# Designing a minibinder for the ATP synthase delta subunit

The target, from the ATP synthase delta (OSCP) subunit of Oscillospiraceae: MDKPVLIIAAPYDDATVKAIRDGFSKQLGRELDFEIVEDNKIIGGFIAIIDGKVYDASFSSRLYEISRQLTE

The starting design, an 85-residue minibinder: SSIQYEFLKKGPAEYLAFVSFVLRLLQGESEEDIIKVIKEEYKRYKKDPRKAIKEKIEELKKFLKKKPVKLIKEELKILEEYLNQ

Predicted starting complex, target first:
């Protein structure tokens, strides 16, 4: 299993990383230790890659796609 | 940032859905459960965006009292700026 990756724009604080880690640890029932990848093309939010699954919580075109799907 | 503010101006319901998605992930909800909730919330966001923004601001403030997280502070600032113009 590849190490979990957190993709986030700088500057970010330790409290943000901890809160994201805690949220996924609760959801998935395991402790997580992210490798941080800074990507300043991310505008708000973050992207997490855990066990090959992408949790895209950013303003990427993927989030726009999710919003479009919400309206049918 | 100013880009998030422009997105909020263009699509307040969509921005609120984004804010809710992020917040619920931080609270440990699964993506599947979040999407189900946001589908219902999105209807309310579209109907009365300014009321929904006021309610979201209060929700973010509650979260920040427990977890003073920069990521969420930035979203709160953007929502407050929108209401106070």
């Amino acid at each position: 299993m590849d190490k979990p990756v957190l993709i986030i724009a700088a500057p970010y604080d330790d409290a943000t990383v901890k809160a994201i880690r805690d949220g996924f640890s609760k959801q998935l029932g395991r402790e997580l230790d992210f490798e941080i990848v800074e990507d300043n093309k991310i505008i708000g939010g973050f992207i997490a890659i855990i066990d090959g699954k992408v949790y895209d919580a950013s303003f990427s075109s993927r989030l726009y796609e999710i919003s479009r799907q919400l309206t049918e | 940032s100013s880009i998030q503010y422009e997105f909020l101006k263009k699509g307040p319901a969509e921005y609120l859905a984004f804010v809710s998605f992020v917040l619920r992930l931080l609270q440990g909800e699964s993506e599947e459960d979040i999407i189900k909730v946001i589908k219902e919330e999105y209807k309310r966001y579209k109907k009365d965006p300014r009321k929904a923004i006021k309610e979201k601001i209060e929700e973010l403030k509650k979260f920040l009292k427990k977890k003073p997280v920069k990521l969420i502070k930035e979203e709160l600032k953007i929502l407050e700026e929108y209401l106070n113009q």

The site is largely hydrophobic. Target loop residues Ile43 to Phe46 form its middle, flanked by one helix carrying Thr16 to Gln27 and another carrying Phe59 to Leu70. The binder lays helix 2 across this surface, supported by helices 1, 3 and 5. All structures and binding outcomes here are computed, not measured.

## Design 1

Q: Does E14D+E31V enhance binding to the target?

A: No, predicted binding falls sharply, and the binder cannot be placed reliably. Asp14 shortens a side chain that rests on target Ser67, while Val31 cannot keep the salt bridge to target Lys53. Both also favor helices less than glutamate does, so either could be responsible.

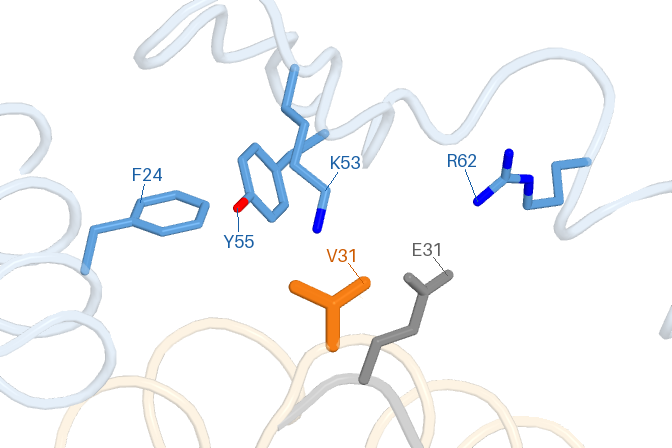
E31V with target Phe24, Lys53, Tyr55 and Arg62, showing the old side chain in gray, the new in orange and target residues in blue. Only one of the repeated predictions is pictured each time, with dashes for its possible hydrogen bonds; the text goes by what most predictions agree on, which may be fewer bonds.

## Design 2

Q: Does E29M+V69S make the association less stable?

A: Yes, the modelled association becomes far less stable, with no dependable pose. Binder Glu29 makes a backbone hydrogen bond to target Gln27, which methionine could in principle keep. Val69 lies against target Thr16, and a small, polar serine may give up that packing.

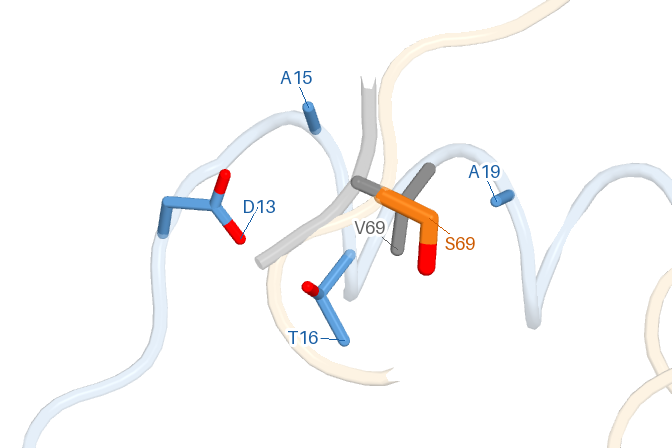
V69S overlaid on the earlier pose, near target Ala15 and Thr16.

## Design 3

Q: Would F7Y+L26Y help or hurt the interaction?

A: Hurt, and badly, according to the prediction, which finds no clear binding mode. Binder Phe7 contacts target Phe59 and Tyr64, while Leu26 nestles among target Ala19, Ile20 and Phe46. A bulky, hydroxyl-bearing ring may fit that second patch poorly.

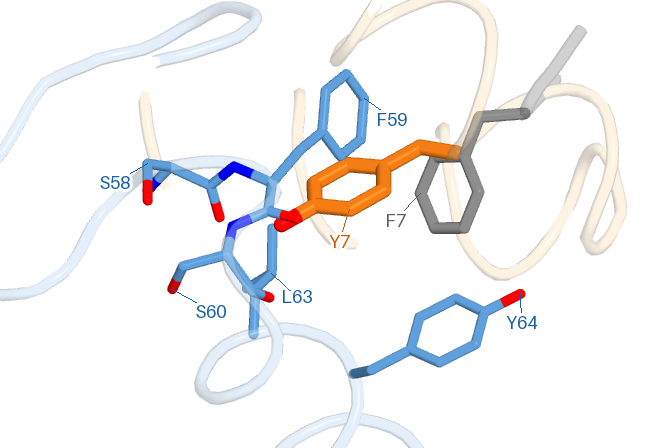
F7Y overlaid on the earlier pose, near target Phe59, Leu63 and Tyr64.

## Design 4

Q: Suppose K67N+K70P were introduced. What would happen to binding?

A: It would probably weaken greatly, and the modelled placement becomes uncertain. Binder Lys67 only grazes target Asp22, but Lys70 makes backbone hydrogen bonds to target Asp13 and Thr16. Proline lacks an amide hydrogen and restricts the backbone, which could disrupt this pairing.

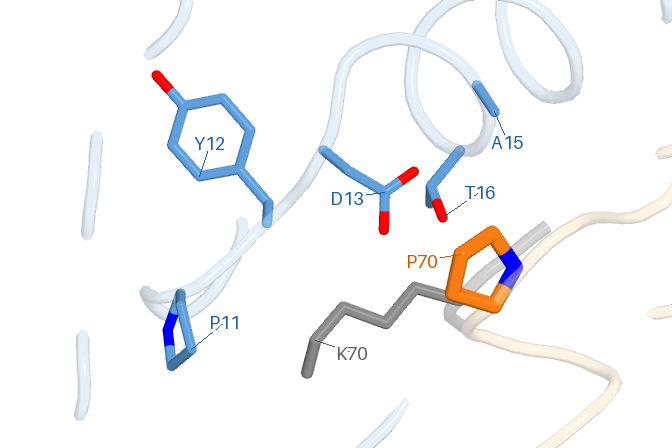
K70P with target Pro11, Asp13 and Thr16.

## Design 5

Q: True or false: Q4L+G28L strengthens binding.

A: False; predicted binding gets much weaker, leaving no trustworthy pose. Binder Gln4 sits against target Gly44, and Gly28 lightly brushes target Gly23, Lys26 and Gln27. Loop glycines often adopt angles that other residues resist, so Leu28 may distort the turn after helix 2.

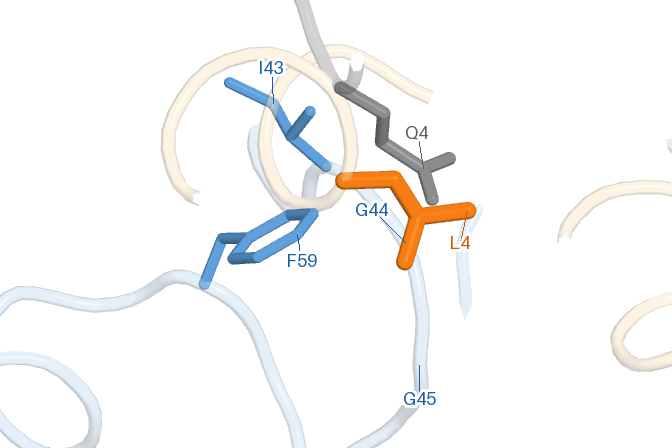
Q4L overlaid on the earlier pose, near target Ile43, Gly44 and Phe59.

## Design 6

Q: Does E29M+E31V reduce affinity for the target?

A: Yes, computed affinity drops steeply, and no convincing complex emerges. At stake are the backbone bond from binder Glu29 to target Gln27 and the salt bridge from Glu31 to target Lys53. Only the bridge needs an acidic side chain, making E31V a plausible but unproven cause.

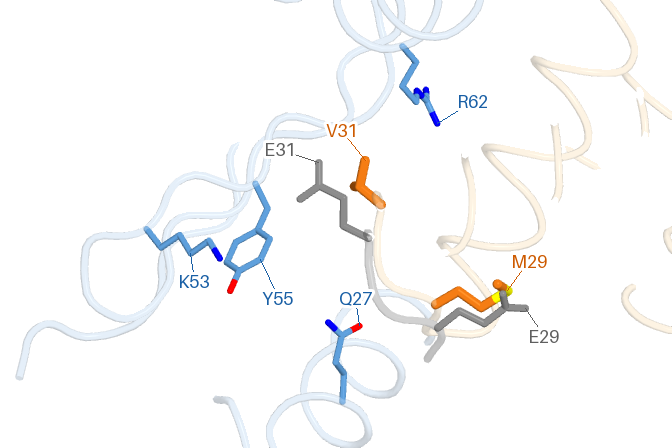
E29M+E31V with target Gln27, Lys53, Tyr55 and Arg62.

## Design 7

Q: Does I3V+Y15V enhance binding?

A: No, it greatly reduces predicted binding, and the pose is unresolved. Binder Ile3 meets target Ile43, and Tyr15 meets target Phe59. Valine shortens both side chains, probably leaving these hydrophobic partners less well covered.

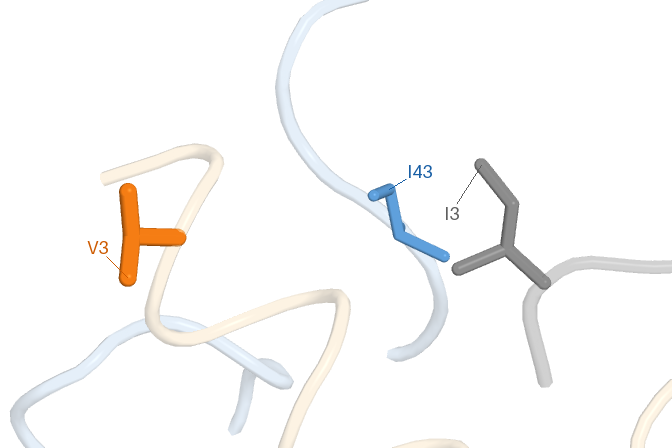
I3V overlaid on the earlier pose, near target Ile43.

## Design 8

Q: Does E14Y+E29M make the association less stable?

A: No, it is predicted to become more stable. Where binder Glu14 touches target Ser67, Tyr14 reaches target Leu63, Ile66 and Leu70, a nonpolar helix face that should suit a ring better than a carboxylate. Met29 keeps the backbone bond to target Gln27, so methionine is tolerated there, at least alongside Tyr14.

Elsewhere, binder Gln4, Phe7 and Phe18 gain contacts with target Ile43, Leu63 and Arg62, respectively. Phe18 leaves target Gly44 and Gly45, and Leu26 leaves target Phe46. Neither substitution can be credited alone, and both carry forward in the best design so far.

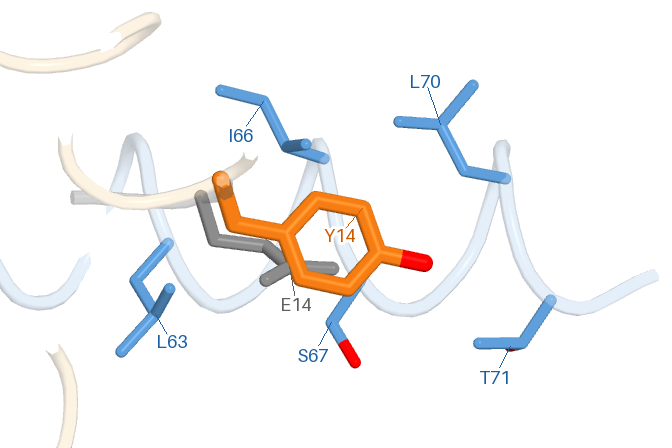
E14Y with target Leu63, Ile66, Ser67 and Leu70.

## Design 9

Q: Would V69A+E74D help or hurt the interaction?

A: Help, by the prediction. Binder Val69 touches target Ala15 and Thr16, whereas Ala69 keeps only the latter. Position 74 has no lasting target contact before or after.

The gains appear elsewhere: binder Lys67 settles against target Ala19 and forms a salt bridge with target Asp22, and Leu26 regains target Phe46. A smaller residue at 69 may let the loop seat better, though Asp74 could contribute indirectly. Both substitutions join the best design so far.

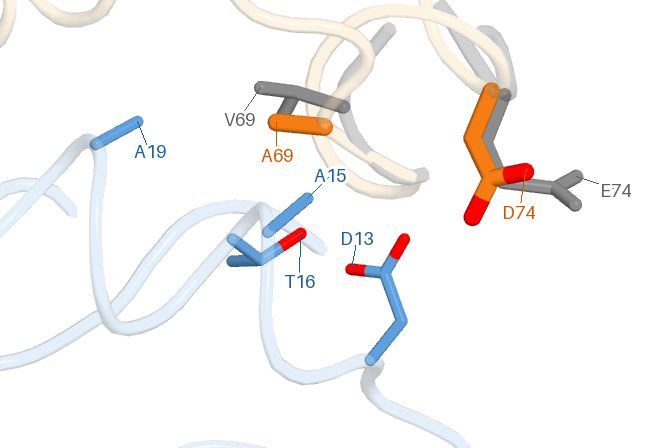
V69A+E74D with target Asp13, Ala15, Thr16 and Ala19.

## Design 10

Q: Suppose Y15V+L71V were introduced. How would binding change?

A: It is expected to weaken severely, with no reliable pose remaining. Binder Tyr15 covers target Phe59, while Leu71 fits against target Thr16, Gly45 and Phe46 and makes a backbone hydrogen bond to that threonine. Valine may be too short at either position.

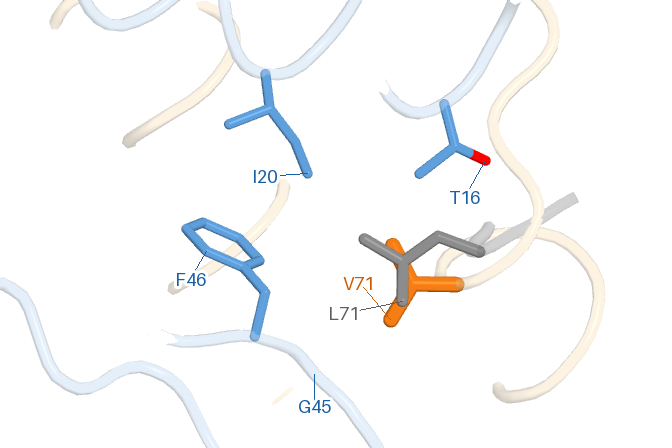
L71V overlaid on the earlier pose, near target Thr16, Gly45 and Phe46.

## Design 11

Q: True or false: L25R+L26V strengthens binding.

A: False; modelled binding gets far weaker, and the binder's position is uncertain. Its Leu25 leans on target Phe24, and Leu26 on target Ala19, Ile20 and Phe46. Arginine brings charge to this oily patch while valine fills less of it, and either could spoil the fit.

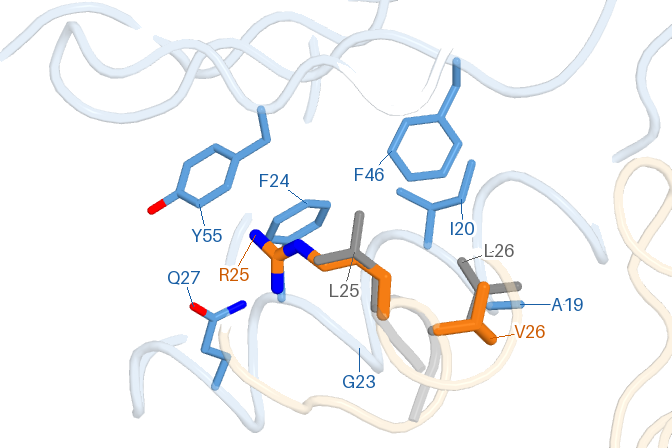
L25R+L26V overlaid on the earlier pose, near target Ile20, Phe24 and Phe46.

## Design 12

Q: Does F21L+F63L reduce affinity?

A: Yes, predicted affinity decreases greatly, without a well-defined complex. Binder Phe21 lies against target Ala57 and Arg62, offering a flat face that leucine lacks. Phe63 scarcely reaches target Ala19, so any cost there may come through the binder's own fold.

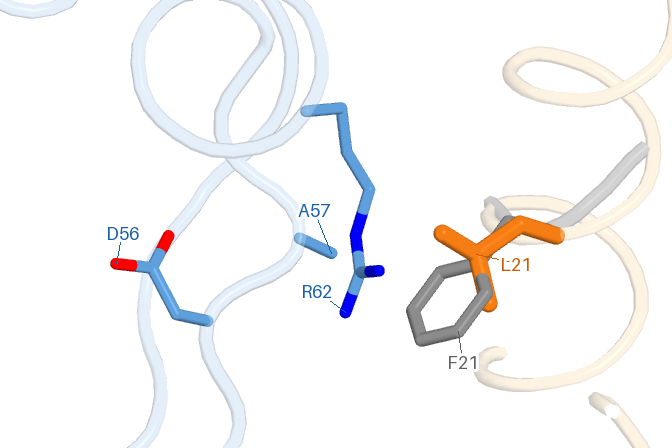
F21L overlaid on the earlier pose, near target Asp56, Ala57 and Arg62.

## Design 13

Q: Does L25Y+L71Q enhance binding?

A: No, computed binding is much reduced, and no clear pose survives. Tyrosine adds bulk where binder Leu25 meets target Phe24. Glutamine puts a polar amide where Leu71 meets target Thr16, Gly45 and Phe46, and burying it may be costly.

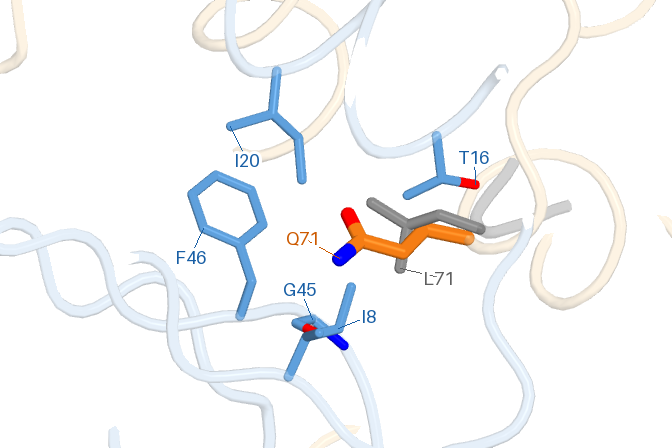
L71Q overlaid on the earlier pose, near target Thr16, Ile20 and Phe46.

## Design 14

Q: Does I3L+P68M make the association less stable?

A: Yes, far less stable in the prediction, which cannot settle on a placement. Leucine reshapes the contact between binder Ile3 and target Ile43. Pro68 only skims target Asp13 and Ala15, but may stiffen its loop. These contacts alone do not explain so large a loss.

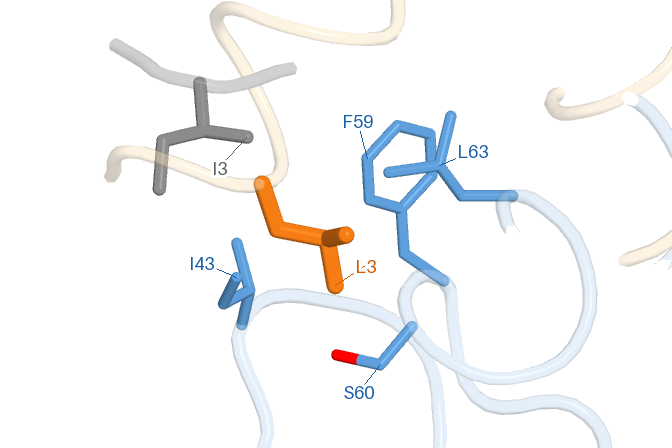
I3L overlaid on the earlier pose, near target Ile43, Phe59 and Leu63.

## Design 15

Q: Would Y15V+V22M help or hurt the interaction?

A: It is predicted to hurt a great deal. Binder Tyr15 contacts target Phe59, but Val15 finds no steady partner. Met22 packs against target Phe46, which Val22 hardly reaches, and Tyr14 picks up target Phe59 and Leu63. Meanwhile, Gln4 loses target Ile43 and Phe59, and Ser30 loses target Gln27. The new packing apparently cannot offset these losses.

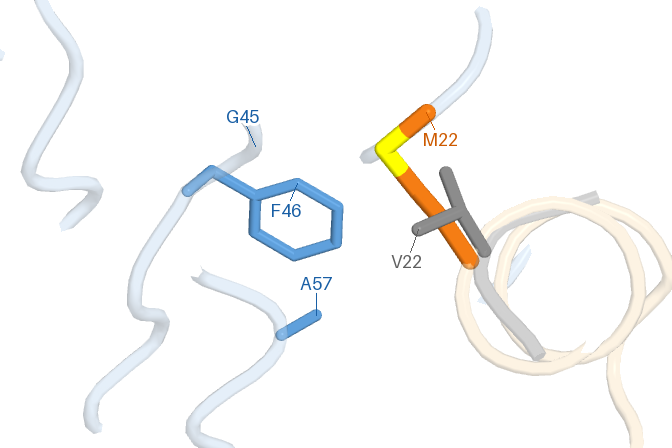
V22M with target Gly45, Phe46 and Ala57.

## Design 16

Q: Suppose K65E+P68D were introduced. What would happen to binding?

A: It is expected to weaken drastically, with no credible pose. Binder Lys65 has no consistent target contact, and Pro68 sits just within reach of target Asp13 and Ala15. Asp68 could repel that aspartate or loosen the loop, and Glu65 adds further negative charge nearby.

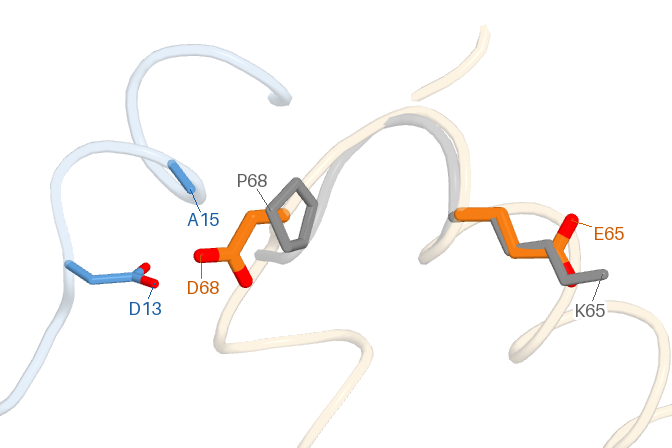
K65E+P68D overlaid on the earlier pose, near target Asp13 and Ala15.

## Design 17

Q: Does L26Y+E31D reduce affinity?

A: Yes, modelled affinity falls heavily, and the binding mode is unclear. By now binder Glu31 only grazes target Gln27 and Arg62, and aspartate keeps its charge. As in design 3, suspicion falls on Tyr26 crowding target Ala19, Ile20 and Phe46, though neither design isolates it.

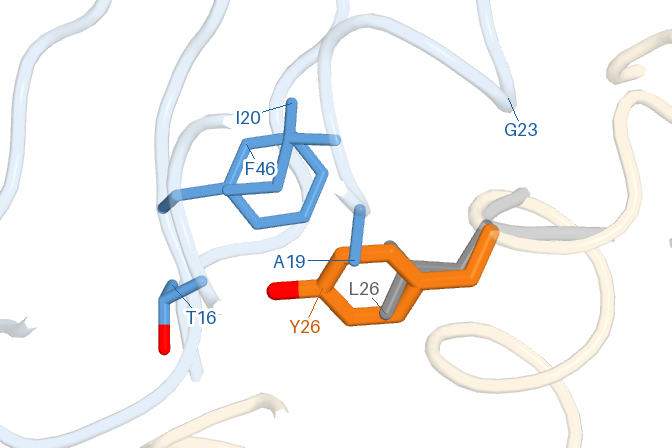
L26Y overlaid on the earlier pose, near target Ala19, Ile20 and Phe46.

## Design 18

Q: Does F7Y+F18Y reduce the binder's affinity?

A: No, predicted affinity increases. Both rings keep their partners: target Phe59 and Leu63 for binder position 7, and target Phe59 and Arg62 for position 18. Tyr18 also hydrogen-bonds to the backbone of target Gly45. Adding a polar bond without sacrificing packing may explain the gain, although Tyr7 could share the credit. Both substitutions are kept.

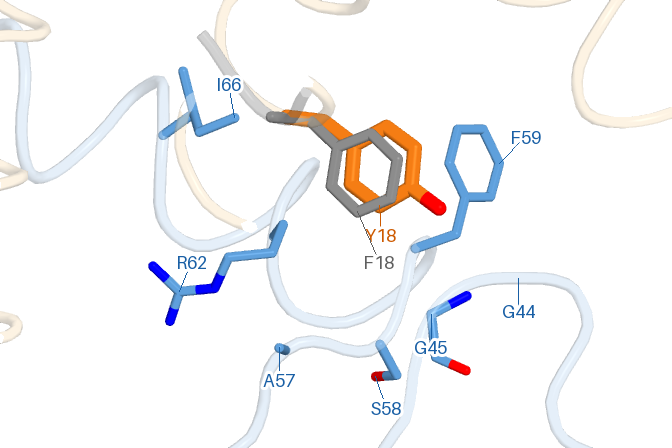
F18Y with target Gly45, Phe59 and Arg62.

## What this target wants from a binder

The best design overall is design 18, which carries F7Y+E14Y+F18Y+E29M+V69A+E74D. It has a confidently modelled interface and is predicted to bind far better than the starting design.

Its sequence: SSIQYEYLKKGPAYYLAYVSFVLRLLQGMSEEDIIKVIKEEYKRYKKDPRKAIKEKIEELKKFLKKKPAKLIKDELKILEEYLNQ

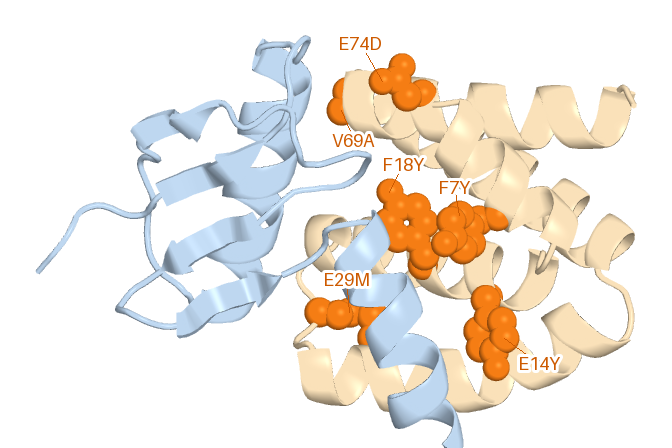
The final complex, with the target in pale blue, the binder in pale orange and side chains that differ from the start as orange spheres.

The predictions favor aromatic binder residues at 7, 14, 15, 18 and 21, covering the target from Ala57 to Leu70. Tyrosine suits position 14, beside target Ile66 and Leu70, and position 18, where it can bond to the target backbone. Leucine is favored at binder positions 25, 26 and 71, against the patch around target Ile20, Phe24 and Phe46.

Around the edge, the favored design keeps Ile3 and Gln4 against target Ile43, a small residue at 69, and Lys67 paired with target Asp22. It also preserves backbone hydrogen bonds at binder positions 29, 70 and 71.

Because the substitutions come in pairs, cautions about single positions are inferences. The predictions argue against shrinking the binder's rings at 15 and 21, replacing its interface leucines with shorter, bulkier or polar residues, altering Gly28 or Pro68 in its loops, and putting proline at 70.